Changes to an antibody Fv against a Moraxellaceae anti-anti-sigma factor

The target is the anti-anti-sigma factor from Moraxellaceae bacterium, or possibly one domain of it: MLKKEALHTPVETELSDDSLTLTIKIVGHFNFELAQEFRSSYEDSPAEIYAIDMRNSEYMDSSALGMLMIMRNLLGNDTIISIVNCTPQIEKILYIARLDKLFDIFSQSPKTINNVHQHPSTN

The starting Fv, with heavy (H:) and light (L:) chains each numbered sequentially, is: VH: QVQLQQSGAELMKPGASVKISCKATGYTYNKGSTEWVKQRPGHGLEWIGEINSYYDLTNYNEKFKGKATFTADTSSNTAYMQLSSLTSEDSAVYYCARPSPYSSTQMYYWGQGTSVTVSS VL: DIKMTQSPSSMYASLGERVTITCKASQDSISIVSWFQQKPGKSPKTLIYRTSSLKDGVPSRFSGSGSGQDYSLTISSLEYEDMGIYYCLQITVLPFTFGSGTKLEIK

The predicted pose of the binder on its target:
Amino acid sequence: MLKKEALHTPVETELSDDSLTLTIKIVGHFNFELAQEFRSSYEDSPAEIYAIDMRNSEYMDSSALGMLMIMRNLLGNDTIISIVNCTPQIEKILYIARLDKLFDIFSQSPKTINNVHQHPSTN
Amino acid sequence: QVQLQQSGAELMKPGASVKISCKATGYTYNKGSTEWVKQRPGHGLEWIGEINSYYDLTNYNEKFKGKATFTADTSSNTAYMQLSSLTSEDSAVYYCARPSPYSSTQMYYWGQGTSVTVSS
Amino acid sequence: DIKMTQSPSSMYASLGERVTITCKASQDSISIVSWFQQKPGKSPKTLIYRTSSLKDGVPSRFSGSGSGQDYSLTISSLEYEDMGIYYCLQITVLPFTFGSGTKLEIK
């Protein structure tokens, strides 16, 4: 009997203490194999602000772009959704696909997301 | 504070070319696209296209392909638009616009406009 | 191209009135609309981005809403400084397209 490795969850979530911000951490390849887990991560969430953390992902394909578009549509135009800690290659893919028009794309740590709303006012 | 400063008004002859500049200052995140917009009296606002010099991406409205050419100088944070083979239909005010440095929003900041007049 | 049909093309309103300007997209393929104000001889100014987000420094009497094909800009209580031409813009589908504008005049 082959020994199973302990499996790491490919989609991990962290809800802020005030339940306003949901961080969705992608681990490994961001592709169609994550579709069910990715959708489940946000579908019933009470959050008003969403961050997709790409720190542990270096690969993304066209199916992932479609999954992001479904998320945008389901959460509505008013919801703040950011994509953070992208590699330069993933950032370029997102810009080529024009997702920079629909998502806030950052190469920086998510610690500034709660202070960087659609209004760059003082904290 | 973000400021977009455009080059001054131009009086041009038919058949000539003109190059309009748009310099951004106070802009700490330079990954956004510069948008170019045309306004003729009575014709409203018309999108010409965009340039993202950080990713080497351009998109032209098909109507303006062959008329407009975008370039940029990232070291001076300046975008350029050249209009070629000028006619009276090119007489307009031209605007540049850029996104907010804090969110991926298009046309958040606007330049003051550059008037181009093409004499008959 | 996505056509943004802006209504009305012009209007008169009194101080303190609630004003609503609409944009209808020709297709249900857009999701983000911005709104701009332009005064005579001046560049456009962004009022609303991402459909409903108020740009910093814009008075709270301005609001935006909409989804699908139907988008609106509302001024809750009209002031003299609100006179000008208003434009919507969609940025979801290339080429980006503006509405034809609404001229708002005050009695």

All structures and binding outcomes described here are computed predictions, not measurements.

The first variant is H:Y55->G in CDR-H2, and predicted affinity is lower. The tyrosine hydrogen-bonds to target E91 and lies against E91, K92 and Y95, all in a helix. Glycine offers neither ring nor hydroxyl, and the variant cannot be docked reliably, so we can only infer that losing them is the cause. The starting sequence remains the working design.

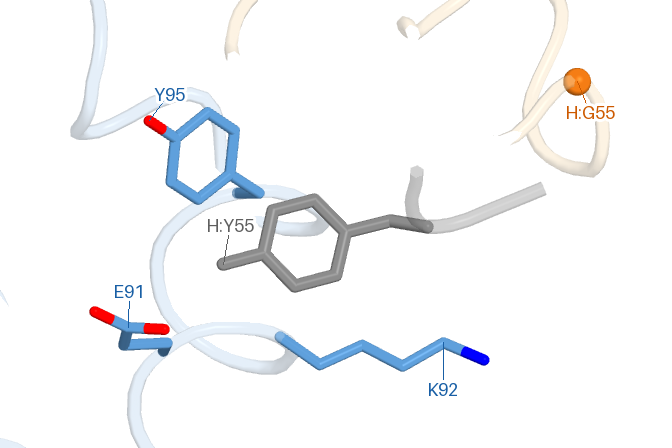
H:Y55->G on the earlier pose, with the old side chain gray, the new residue orange and target E91, K92 and Y95 blue. In every panel, a dashed line is a polar contact in that particular model; only those that persist from model to model count as bonds in the text.

With H:N52->P and H:Y55->N together, the modelled interface deteriorates. H:N52 only grazes target Y95, but a proline there could distort CDR-H2, while asparagine at H:55 is too small to cover what the ring covers. No dependable pose emerges, and the two effects cannot be separated.

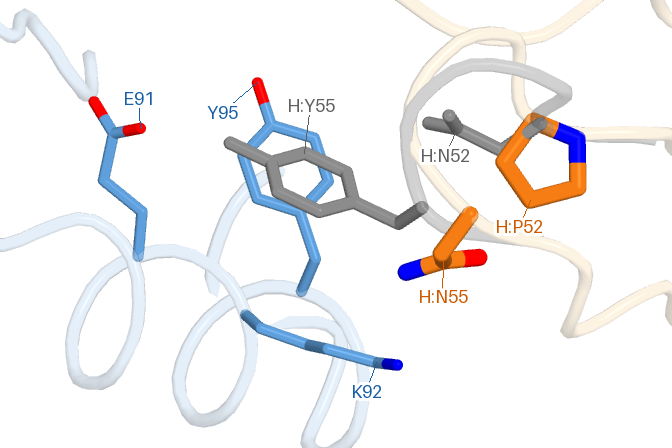
H:N52->P and H:Y55->N laid onto the earlier pose, beside target E91, K92 and Y95.

H:Q106->G, in CDR-H3, is expected to hurt badly. The glutamine rests against target K101, whose charge is met by H:E35 and H:E50. Glycine might both open a gap beside that lysine and loosen the loop, though the variant's placement is too uncertain to show either.

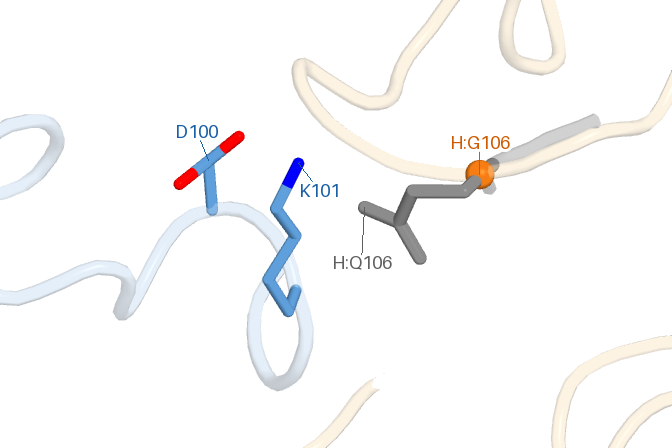
H:Q106->G laid onto the earlier pose, with target D100 and K101.

L:L94->F, in CDR-L3, leaves predicted affinity about where it was. Leucine and phenylalanine both lie against target R98, so the larger ring seems to do the same job with no advantage. The leucine stays.

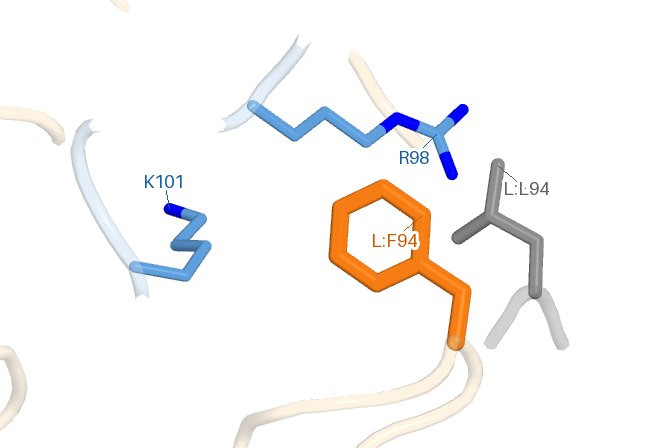
L:L94->F near target R98 and K101.

Combining H:S104->R in CDR-H3 with L:S53->R in CDR-L2 makes little difference by the score. The serine at H:104 sits against target D100 and hydrogen-bonds to the F103 backbone and, through its own backbone, to D104. Arginine gives this up and only brushes I80 and D104. Meanwhile L:R53, where serine had no lasting contact, bonds to the D78 backbone and leans on I80, and H:T105 and H:Q106 pick up hydrogen bonds to D104 and D100. Gains and losses may cancel, and neither change is kept.

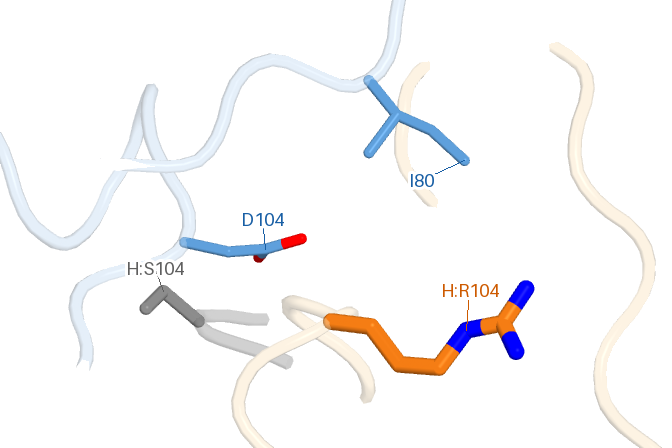
H:S104->R with target I80 and D104, the old binder laid onto the new pose.

When H:Y55->E is paired with L:L94->Q, the modelled interaction gets much weaker. There is no trustworthy pose to read, but glutamate would put a negative charge near target E91 while removing the ring, and glutamine replaces a greasy contact with R98 by a more polar one. Either could contribute, although every replacement of H:Y55 so far has come with a decline.

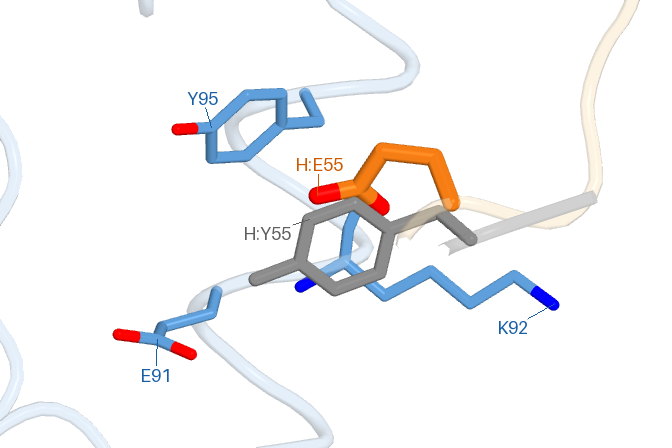
H:Y55->E laid onto the earlier pose, facing target E91, K92 and Y95.

A variant with H:Y102->T and H:Q106->G, both in CDR-H3, is far inferior by the score and again has no settled position on the target. H:Y102 makes only glancing contact with target F106. Since the glycine alone gives a large drop, there is no need to invoke the threonine to explain this one.

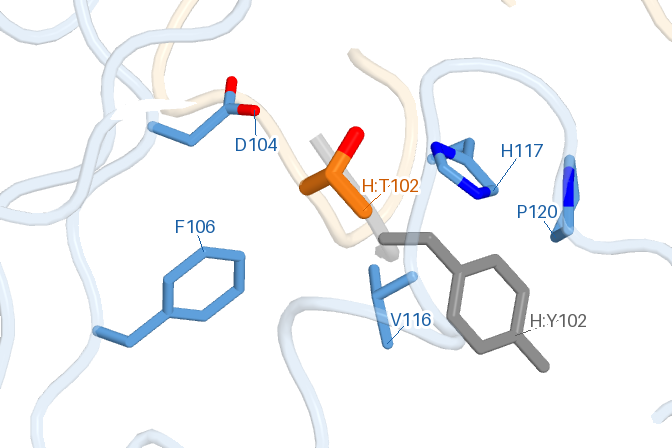
H:Y102->T laid onto the earlier pose, with target D104, F106, V116, H117 and P120.

With L:V93->I and L:F96->Y in CDR-L3, the modelled interface improves. The phenylalanine already lies against target K101. Tyrosine keeps that contact, adds a hydrogen bond to the lysine and also reaches R98, whereas neither residue at L:93 holds a steady contact here. Elsewhere, the L:T92 backbone bonds to R98, L:I30 meets N73 and H:S104 gains a hydrogen bond to D104. A hydroxyl beside a lysine is an appealing explanation, but the two changes arrive together and neither can claim the gain alone. Both enter the working design.

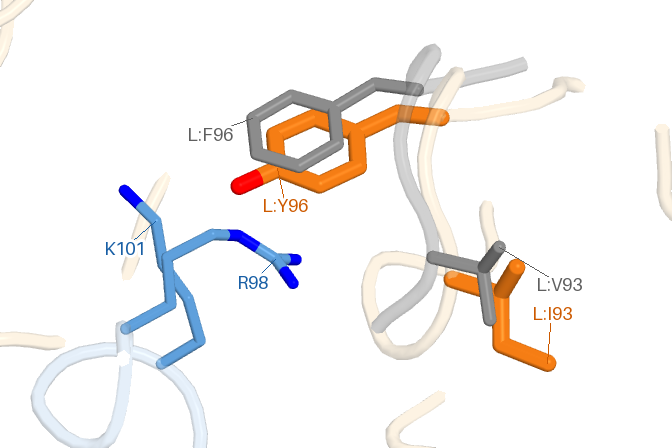
L:V93->I and L:F96->Y with target R98 and K101.

L:P95->Q follows in the same loop, and predicted affinity is much higher. The proline has no steady contact and the glutamine only skims target R98, so direct contact hardly accounts for it. What moves is the whole pose. H:E50 gains a salt bridge to R98, H:N59 settles against that arginine and H:S103 hydrogen-bonds to D104. An unfavorable approach between the positive charges of L:R50 and target R72 disappears, though so do the hydrogen bonds from L:S52 to D78 and from the H:S104 side chain to D104. Perhaps releasing the proline's backbone constraint lets CDR-L3 reshape and the Fv seat better. This variant becomes the working design.

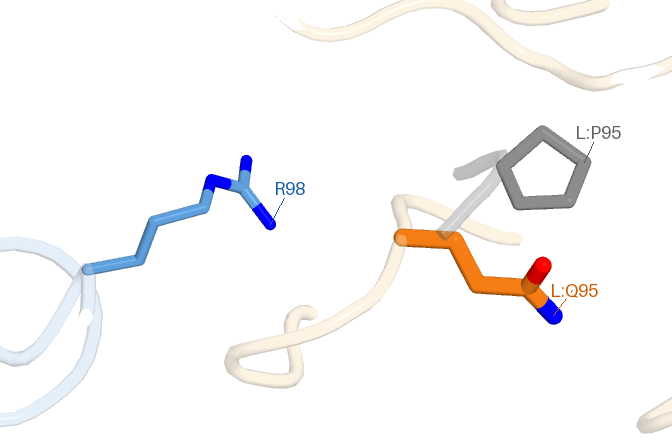
L:P95->Q beside target R98.

On this background, L:I32->F in CDR-L1 leaves the modelled interaction essentially unchanged. Isoleucine touches target L102, and phenylalanine extends to R72 and N77 as well. However, L:I91 loses its contact with K101, and L:T51 shifts its hydrogen bond to the N77 backbone. The extra bulk appears to rearrange contacts without a net gain, so isoleucine stays.

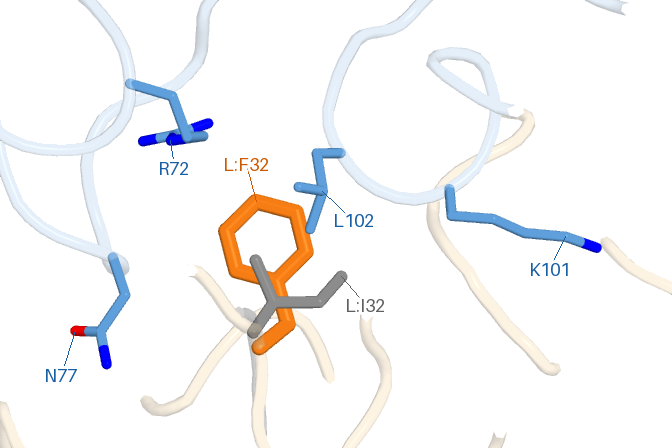
L:I32->F among target R72, N77, K101 and L102.

H:Y102->T, this time alone, is expected neither to help nor to hurt. Threonine, like tyrosine, just grazes target F106. That supports blaming H:Q106->G for the earlier pair's decline, although the background now differs. The change is not adopted.

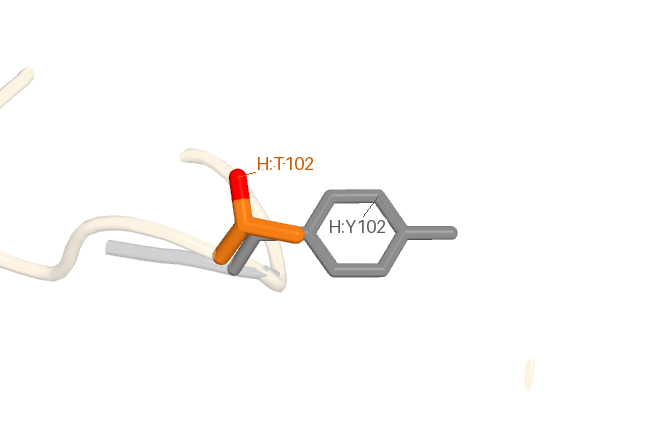
H:Y102->T, with no target residue near enough to be drawn.

Predicted affinity also holds level with L:R50->M in CDR-L2. In the starting design this arginine forms a salt bridge with target D104, but by now it simply lies along D78 and I80. Methionine lies along D78 and T79 instead, and L:T51 makes further contact with N77. A long, flexible side chain seems sufficient in this pose, charged or not. The working design keeps arginine.

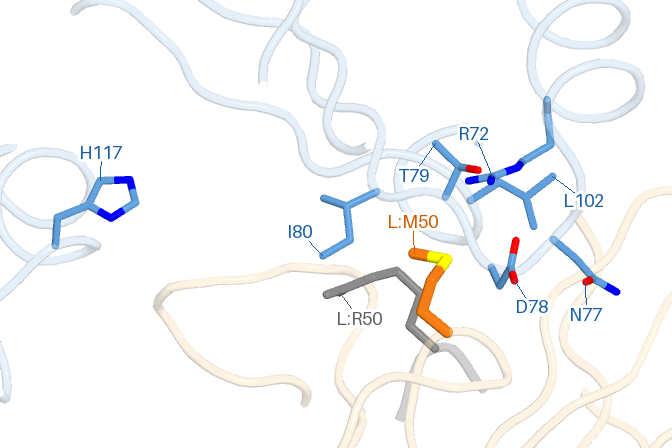
L:R50->M with target R72, N77, D78, T79, I80, L102 and H117.

The pair L:T51->H in CDR-L2 and L:T92->Y in CDR-L3 is inferior by the score. Histidine preserves the threonine's hydrogen bond to target N77 and its contact with D78, and adds some packing on N77. At L:92, threonine lightly touches R98 and K101, and tyrosine only R98. These small differences do not explain the decline, and we cannot tell which change is responsible. Both are dropped.

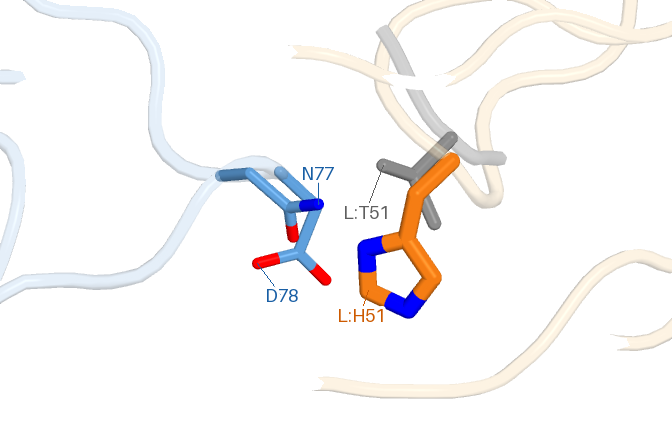
L:T51->H next to target N77 and D78.

For L:S31->D in CDR-L1, the modelled interface is about as good as before. The serine is in marginal contact with target N77 and L102, and aspartate forms a hydrogen bond to N77. Such a bond may only just repay the cost of taking a carboxylate partly out of water. Serine is retained.

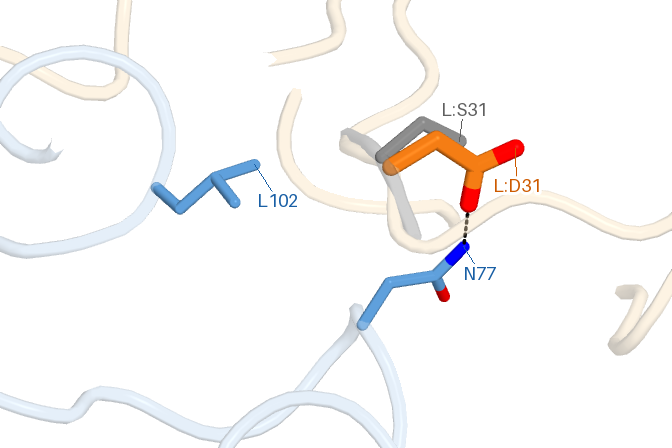
L:S31->D with target N77 and L102.

H:Y102->L together with L:I32->V brings no real shift in predicted affinity. Leucine at H:102 only brushes target F106 and V116. Valine at L:32 keeps the contact with L102 and also meets N77, as does L:T51. Since valine, isoleucine and phenylalanine all reach L102, this site seems to accept hydrophobic residues of several sizes. The working design is unchanged.

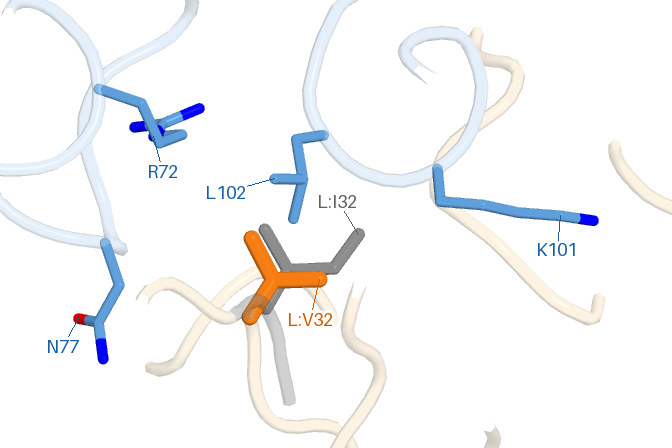
L:I32->V with target R72, N77, K101 and L102.

With H:N59->W in CDR-H2 and the reversion L:I93->V, the design is comparable by the score. Tryptophan lies against target R98, as asparagine does. L:I93 by now packs against M69, R98 and L102 and bonds to R98 through its backbone, and valine does all of this too. H:T105 gains contact with D104, and L:S52 recovers its hydrogen bond to D78. The isoleucine's extra carbon looks dispensable in this pose, unless the tryptophan masks its loss. Neither change is carried forward.

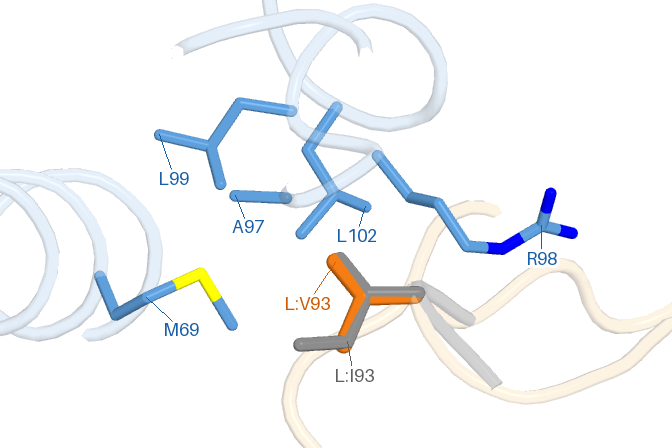
L:I93->V with target M69, A97, R98, L99 and L102.

H:Y29->W, in CDR-H1, has no appreciable effect on the modelled interaction. Neither aromatic residue stays in contact with the target, which probably explains the indifference, and tyrosine remains.

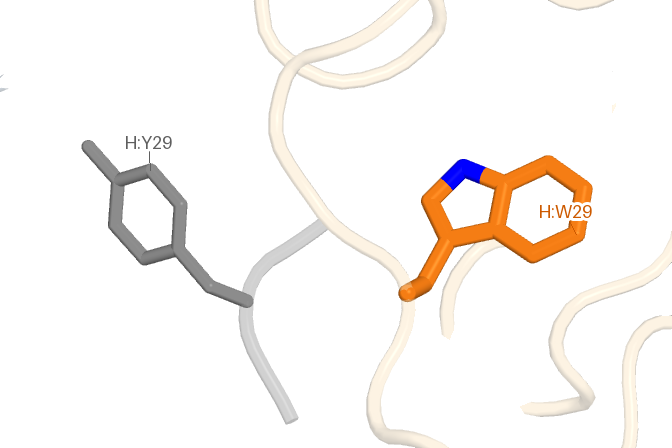
H:Y29->W with the old binder laid onto the new pose and no target residue close enough to draw.

The best design overall carries L:V93->I, L:P95->Q and L:F96->Y, all in CDR-L3. Its predicted affinity is much higher than that of the start, and its interface is modelled with confidence. Its sequence is: VH: QVQLQQSGAELMKPGASVKISCKATGYTYNKGSTEWVKQRPGHGLEWIGEINSYYDLTNYNEKFKGKATFTADTSSNTAYMQLSSLTSEDSAVYYCARPSPYSSTQMYYWGQGTSVTVSS VL: DIKMTQSPSSMYASLGERVTITCKASQDSISIVSWFQQKPGKSPKTLIYRTSSLKDGVPSRFSGSGSGQDYSLTISSLEYEDMGIYYCLQITILQYTFGSGTKLEIK

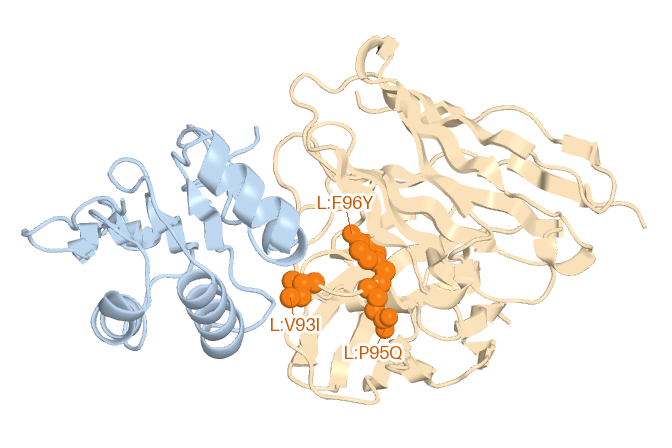
The whole final complex, target pale blue and binder pale orange, with side chains that differ from the start as orange spheres.

The predictions favor a binder that surrounds target R98 and K101 with acidic and packing side chains. H:E35 and H:E50 pair with K101, H:E50 also reaches R98, and L:Y96 offers the lysine both a ring and a hydroxyl. They favor glutamine over proline at L:95, apparently for the pose it allows. On the helix bearing E91 and Y95, they favor tyrosine at H:55, accompanied by the H:K31 salt bridge to E91 and the packing of H:L57 on Y95 and I96.

Around M69 and L102, the model places hydrophobic residues at L:30, L:32 and L:93, with some latitude in size at the latter two. The small hydroxyl residues H:S103, H:S104 and H:T105 supply hydrogen bonds around D104, while L:T51 and the framework residue L:Y71 do the same for N77.

The predictions argue against glycine at H:55 or H:106 and, with less certainty because they come in pairs, against asparagine or glutamate at H:55 and against enlarging L:51 and L:92 together. The substitutions tried at H:29 and H:102, which have little or no contact with the target, offer no predicted gain, and neither does a larger ring at L:32 or L:94.